# Side-chain preferences of a nanobody against a clostridial aminotransferase

The surface covered by the nanobody lay toward the C-terminal end of a class IV aminotransferase from Clostridium cochlearium. It was mostly helical, bordered by short loops and part of a strand, and mixed hydrophobic side chains with polar and charged ones. All structures and binding effects described here came from a structure prediction model, so they are plausible estimates rather than measurements.

Target sequence: MIMFGKYYILNNNIKNLREFDDNIIKGRNTIYEVLKVERGVPLLLEDHIKRLKSTSKLTNLEIWLEESFIEESIKKLIEKNQVEQGSLKFLLNFENKDFICYFEGITFPSEEDFKEGVSTALYNKERENPNAKVLNQEFRKDLDKFIKDKGIFEAILVDRNGFITEGSKSNVFMVKGDKLITTPSKAVLPGITRKQVLDICNELNISVVEKYVNYKELKEVDGIFISSTPFDVLPVKNVDKINFKSSQNSFIVAIMNKYNERIDNYINTKK

Starting nanobody sequence: EVQLVESGGGVVQPGGSLRLSCVASRIISKGHIRAWYRQTPGNQRDWLATITDQGNPQYADSVKGRFTVSRDNAKNTVYLQMNSLRPEDTALYYCRDILETYWGQGTLVTVSS

Backbone model:
Amino acid sequence: MIMFGKYYILNNNIKNLREFDDNIIKGRNTIYEVLKVERGVPLLLEDHIKRLKSTSKLTNLEIWLEESFIEESIKKLIEKNQVEQGSLKFLLNFENKDFICYFEGITFPSEEDFKEGVSTALYNKERENPNAKVLNQEFRKDLDKFIKDKGIFEAILVDRNGFITEGSKSNVFMVKGDKLITTPSKAVLPGITRKQVLDICNELNISVVEKYVNYKELKEVDGIFISSTPFDVLPVKNVDKINFKSSQNSFIVAIMNKYNERIDNYINTKK
Amino acid sequence: EVQLVESGGGVVQPGGSLRLSCVASRIISKGHIRAWYRQTPGNQRDWLATITDQGNPQYADSVKGRFTVSRDNAKNTVYLQMNSLRPEDTALYYCRDILETYWGQGTLVTVSS
């Protein structure tokens, strides 16, 4: 596991990251959230808390912490590590009643990645509980290894019927003509950025079709992008050997620009 | 506040060409994307083409290879060059800024003998 910064939080205590024991995050019945910190602001925190509550209901794990405690812990960790940009992960381990909050060491997309798009590949794997953000280290470890071995940015998951579902850390959107296509909500993780994308499409009157797309149909798609909290709206330049001019697609560019505007407004409102 | 004015429509024979223009009433700011649509009586507007502020075009399958979208940011103008026109291209043609929600008045194209 890769971590970033000097400190993490365990319950009420700010601790040195050098003391981090991986065992505190390996318990069963652990739910989690990952949010992006940008210019010192935890982005879309309200939506992340709402999703945490939804996960709690779906898994029948009753949250023992006040929302204010979680929010204050996040702010404190940002201040203590003096983070301007980072990926913040927090976990509720119900086995031990532990709250853990730390910065992940991830590689954010570069300006070139947004300008050109990123490489992806198909991976045959299904999430056990697609609508709940529950920690599954074996699932994550397999996907991270595949991504590393292929030298790609993200894996695109394909279910047992050959349908594209989501990325390993993201939601997947396809563009055909003036229509956006994405997997039905019931079949994927309820992405915070996915919700922003759908709201943007509604605002811009871009038609969205929620349907399953077989991987064999990818060559008929005009562009692909992925969305997630750490990756924003990120164009995909290829899936395996199929190339896409996603970063030049008018609808993808429009969605990216509107998303960036919303994030800028969010940050300005929080400062 | 931004008004889009389509022009260049008219009557043309099958196989002919027309160039439509879409002029914005205000300076086109960075990030604005122009789209062309058309509408026949009793039908919804069909998307035809878009162009980004960087000049990257996209086309509907029905017009790919026959229509070309381009822009001149200095003149606040987007063009639709229509070649090899067919009777089924007869429609009212609209220009729209994809980041805005308003429509222009349109310009009528009639393709007939």

Residues are numbered sequentially along each chain, without an antibody numbering scheme. Every swap was made in the binder, and each round was compared with the best design so far, called the current lead.

In the starting model, the binder's Ile33 in CDR1 rested on the target's Ser250, Val253 and Ala254, while CDR2 covered the stretch from Gln248 to Val253. CDR3 reached the target's Leu204, Phe251 and Ala254. From the framework, Trp47 lay against the target's Gly177, Asp178 and Phe251, and Asp61 formed a salt bridge with its Lys176.

## Round 1

Swapping Ile98 to Arg and Leu99 to Met, both in CDR3, greatly reduced predicted binding. Ile98 had rested on the target's Phe251, and Leu99 on Leu204 and Ala254, whereas the variant could not be placed reliably. A charge beside this hydrophobic patch may have been costly, but the effect of methionine could not be separated from it.

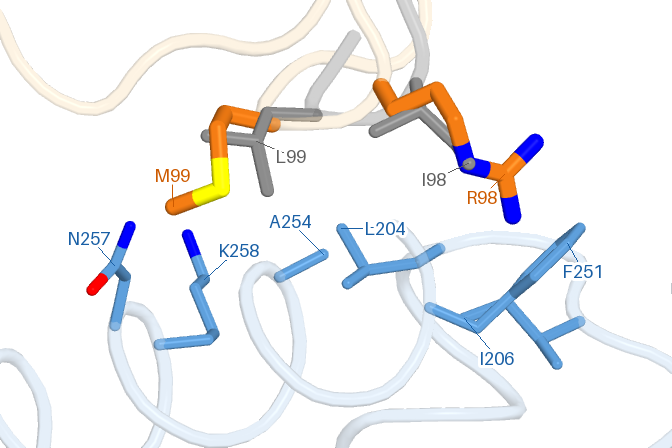
Ile98 to Arg and Leu99 to Met near the target's Leu204, Phe251 and Ala254, with old side chains in gray, new ones in orange and target residues in blue. The close-ups each come from a single predicted structure, whose polar contacts are dashed; a bond that most other predictions lack is treated as absent in the text.

## Round 2

Ile98 to Thr with Leu99 to Phe gave a far poorer predicted binder. Again, no dependable binding arrangement emerged. Threonine offered less nonpolar surface to the target's Phe251, and phenylalanine may have been too bulky beside Leu204 and Ala254; either could have been responsible.

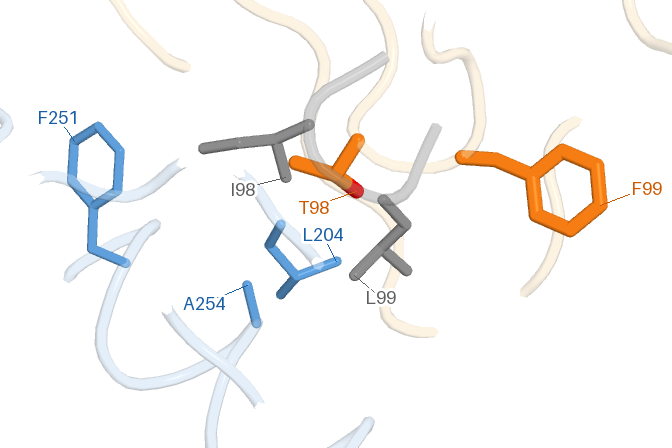
Ile98 to Thr and Leu99 to Phe, laid onto the earlier design's pose, with the target's Leu204, Phe251 and Ala254.

## Round 3

With Ile33 to Val in CDR1 and Ile98 to Gln in CDR3, predicted affinity fell steeply. The model no longer settled on a position for the binder. Valine shortened the side chain facing the target's Ser250, Val253 and Ala254, while glutamine put an amide where isoleucine had met Phe251. Every replacement of Ile98 had been more polar, suggesting a need for hydrophobicity there, although none was tested alone.

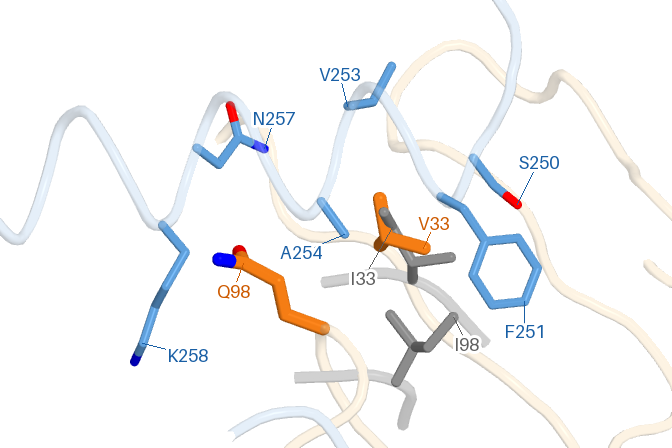
Ile33 to Val and Ile98 to Gln beside the target's Ser250, Phe251, Val253 and Ala254.

## Round 4

Asn56 to Phe in CDR2, together with Thr101 to Asn in CDR3, improved predicted binding, and the variant became the current lead. Like the asparagine before it, Phe56 lay against the target's Gln248, perhaps offering a broader face to that side chain. Thr101 had grazed the target's Glu203, and Asn101 also brushed Leu204 and Asn205. The gain came even though the binder's Thr50 lost its hydrogen bond to Ser250 and its contact with Phe251. Neither swap could be credited individually.

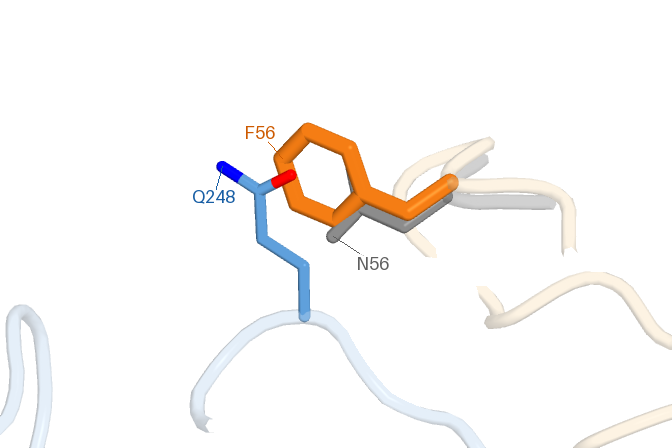
Asn56 to Phe beside the target's Gln248.

## Round 5

Arg96 to Leu, in CDR3, was expected to reduce affinity severely. Arginine had donated a hydrogen bond to the backbone of the target's Leu204, and the variant had no trustworthy placement. Leucine's shorter, nonpolar side chain cannot make that bond, which probably contributed.

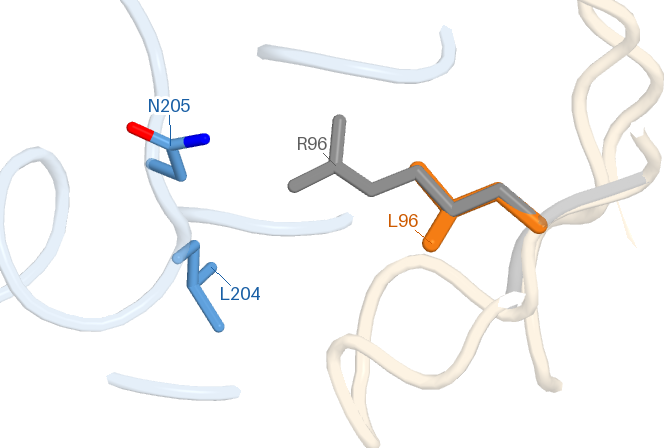
Arg96 to Leu, laid onto the earlier design's pose, with the target's Leu204 and Asn205.

## Round 6

The CDR2 pair Ile51 to Leu and Phe56 to Tyr was inferior by the score. Position 51 still only skimmed the target's Ser250, and the ring at 56 still rested on Gln248. These contacts did not explain the decline, which could have come from the added hydroxyl or from leucine's different branching.

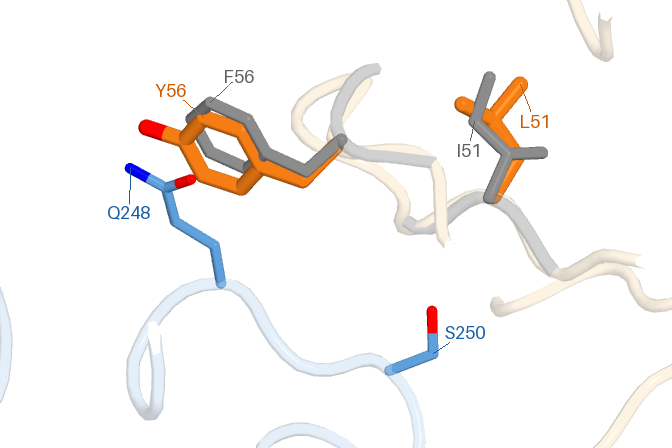
Ile51 to Leu and Phe56 to Tyr with the target's Gln248 and Ser250.

## Round 7

Returning Phe56 to Asn while swapping Arg96 to Asn made a poorer predicted binder. Position 56 now only brushed the target's Gln248 and Ser250, and Asn96 kept no lasting contact, forfeiting the bond to Leu204. The binder's Thr50 regained its interactions with Ser250 and Phe251, but these evidently did not compensate. Because this variant still docked, loss of the arginine's hydrogen bond was unlikely to be the whole explanation for round 5.

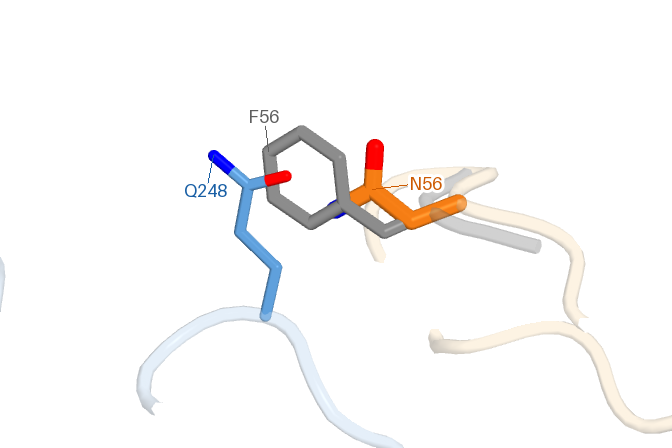
Phe56 to Asn next to the target's Gln248.

## Round 8

Predicted affinity fell when Leu99 was swapped to Ile in CDR3. Both isomers rested on the target's Ala254, so the contacts gave no clear cause. Isoleucine branches closer to the backbone, which may have suited the loop or the helix surface less well.

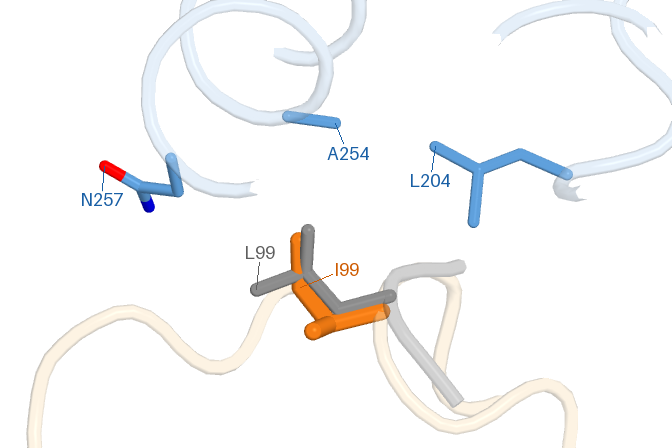
Leu99 to Ile near the target's Leu204, Ala254 and Asn257.

## Round 9

Arg96 to Pro was far inferior by the score. The binder's position on the target became uncertain. Proline could not reproduce arginine's hydrogen bond to the target's Leu204, and its ring may also have distorted the base of CDR3.

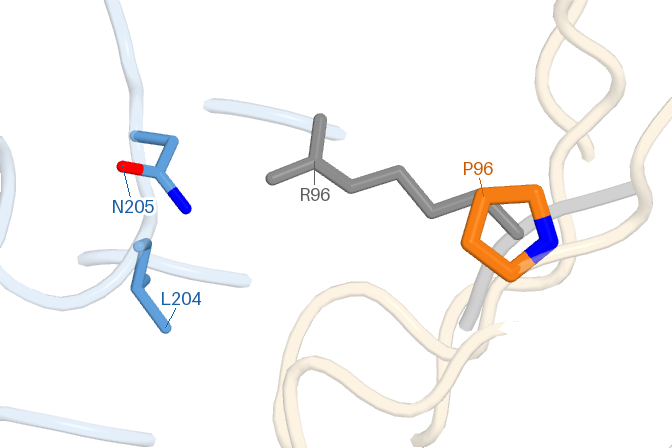
Arg96 to Pro with the target's Leu204 and Asn205.

## Round 10

Swapping Ile33 to Thr in CDR1 reduced predicted binding. Threonine kept the contact with the target's Ser250 but lost those with Val253 and Ala254, and the binder's Leu99 also left Ala254. Thr50 recovered its interactions with Ser250 and Phe251, and Leu99 gained a backbone hydrogen bond to the target's Lys258. Hydrophobic coverage of the helix therefore seemed to matter more than these additions.

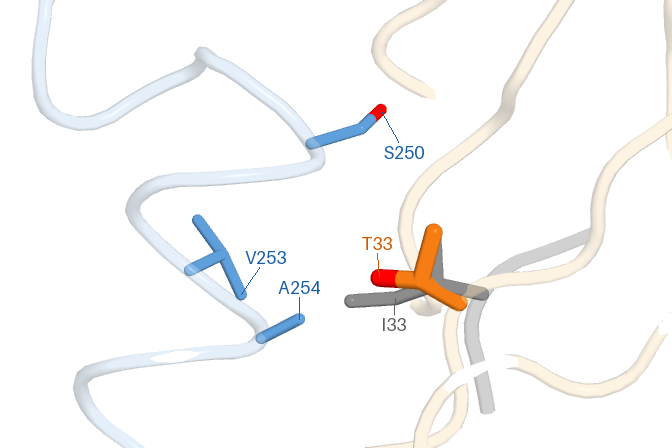
Ile33 to Thr against the target's Ser250, Val253 and Ala254.

## Round 11

Gln58 to Arg in CDR2, combined with Arg96 to Tyr in CDR3, produced a much poorer predicted binder. No credible complex was obtained. In the current lead, Gln58 had lain against the target's Asn249 and Ser250, hydrogen bonding to the backbone of Gln248 and Ser250 and to the serine side chain. Arginine may have been too long for that niche, but removing Arg96, with its bond to Leu204, could have sufficed.

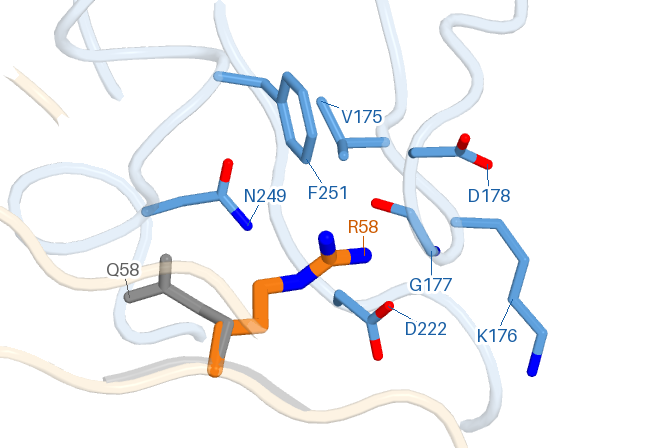
Gln58 to Arg, laid onto the earlier design's pose, near the target's Lys176, Asp178, Asn249 and Phe251.

## Round 12

Gly31 to Leu, in CDR1, was expected to enhance affinity and was carried into the current lead. Glycine had scarcely reached the target's Asn257, whereas leucine packed against it. The new side chain probably filled vacant space and extended the binder's footprint along the helix.

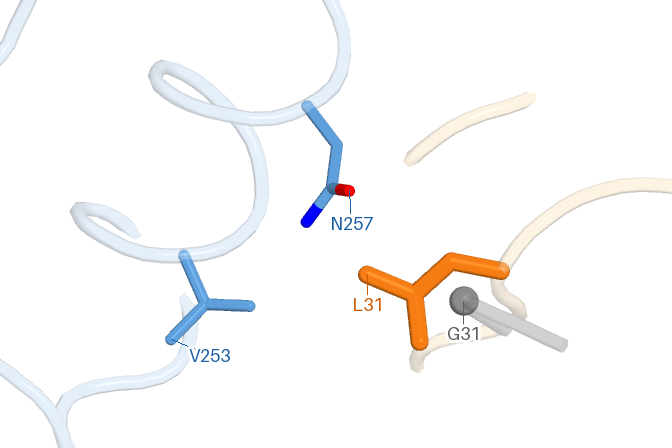
Gly31 to Leu beside the target's Val253 and Asn257.

## Round 13

Predicted affinity rose with Gln58 to Asn in CDR2, and this variant took over as the current lead. The shorter amide kept the hydrogen bonds to the target's Gln248 and Ser250 and still lay against Asn249, though it no longer packed on Ser250. The salt bridge between the binder's Asp61 and the target's Lys176, which had lapsed since the start, reappeared. Asparagine may have let the neighboring framework settle more favorably while preserving the polar network.

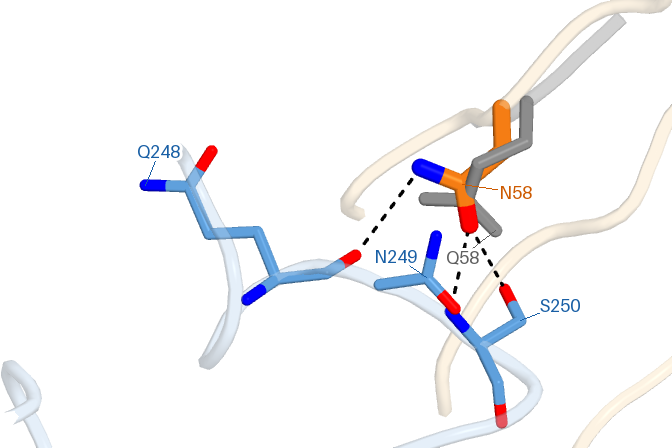
Gln58 to Asn with the target's Gln248, Asn249 and Ser250.

## Round 14

Lys30 to Arg, in CDR1, left predicted binding essentially unchanged, and the swap was not retained. Lysine had made no persistent contact, while arginine formed a salt bridge with the target's Glu261. However, the binder's Leu31 lost its packing against Asn257, so the two effects may have canceled.

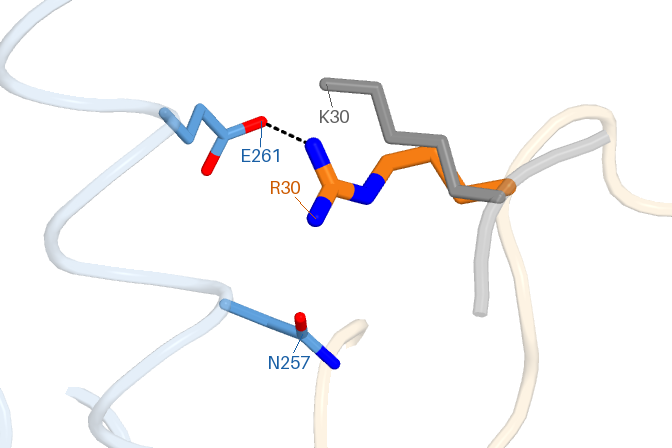
Lys30 to Arg near the target's Asn257 and Glu261.

## The resulting design

The best design was that of round 13, carrying Gly31 to Leu, Asn56 to Phe, Gln58 to Asn and Thr101 to Asn. It was a far better predicted binder than the start, and its interface was modeled with confidence.

Final nanobody sequence: EVQLVESGGGVVQPGGSLRLSCVASRIISKLHIRAWYRQTPGNQRDWLATITDQGFPNYADSVKGRFTVSRDNAKNTVYLQMNSLRPEDTALYYCRDILENYWGQGTLVTVSS

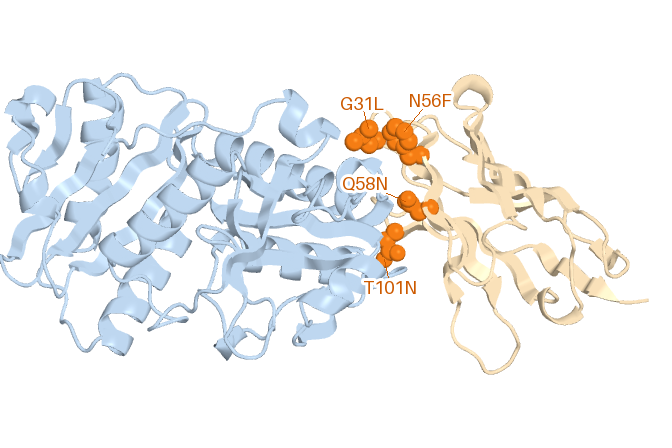
The whole final complex, with the target in pale blue, the binder in pale orange and side chains that differ from the start as orange spheres.

## What the target wanted from a binder

The predictions favored aliphatic side chains along the target's helix: the binder's Ile33 on Val253 and Ala254, Leu99 on Ala254 and Asn257, and Leu31 on Asn257. They also favored a short amide at binder position 58, bonding to Gln248 and Ser250, and arginine at 96, reaching the backbone of Leu204. Phe56 against Gln248 was supported only in combination with other swaps. Binder residues Trp47, Thr50, Thr52 and Asp61 completed the interface but were never varied.

The predictions disfavored every variant that replaced Arg96 or made position 98 polar, though the latter always carried a second swap. Threonine at 33 and isoleucine at 99 were also best avoided. Added hydrogen bonds or salt bridges brought no net predicted gain when packing on the target's helix was lost.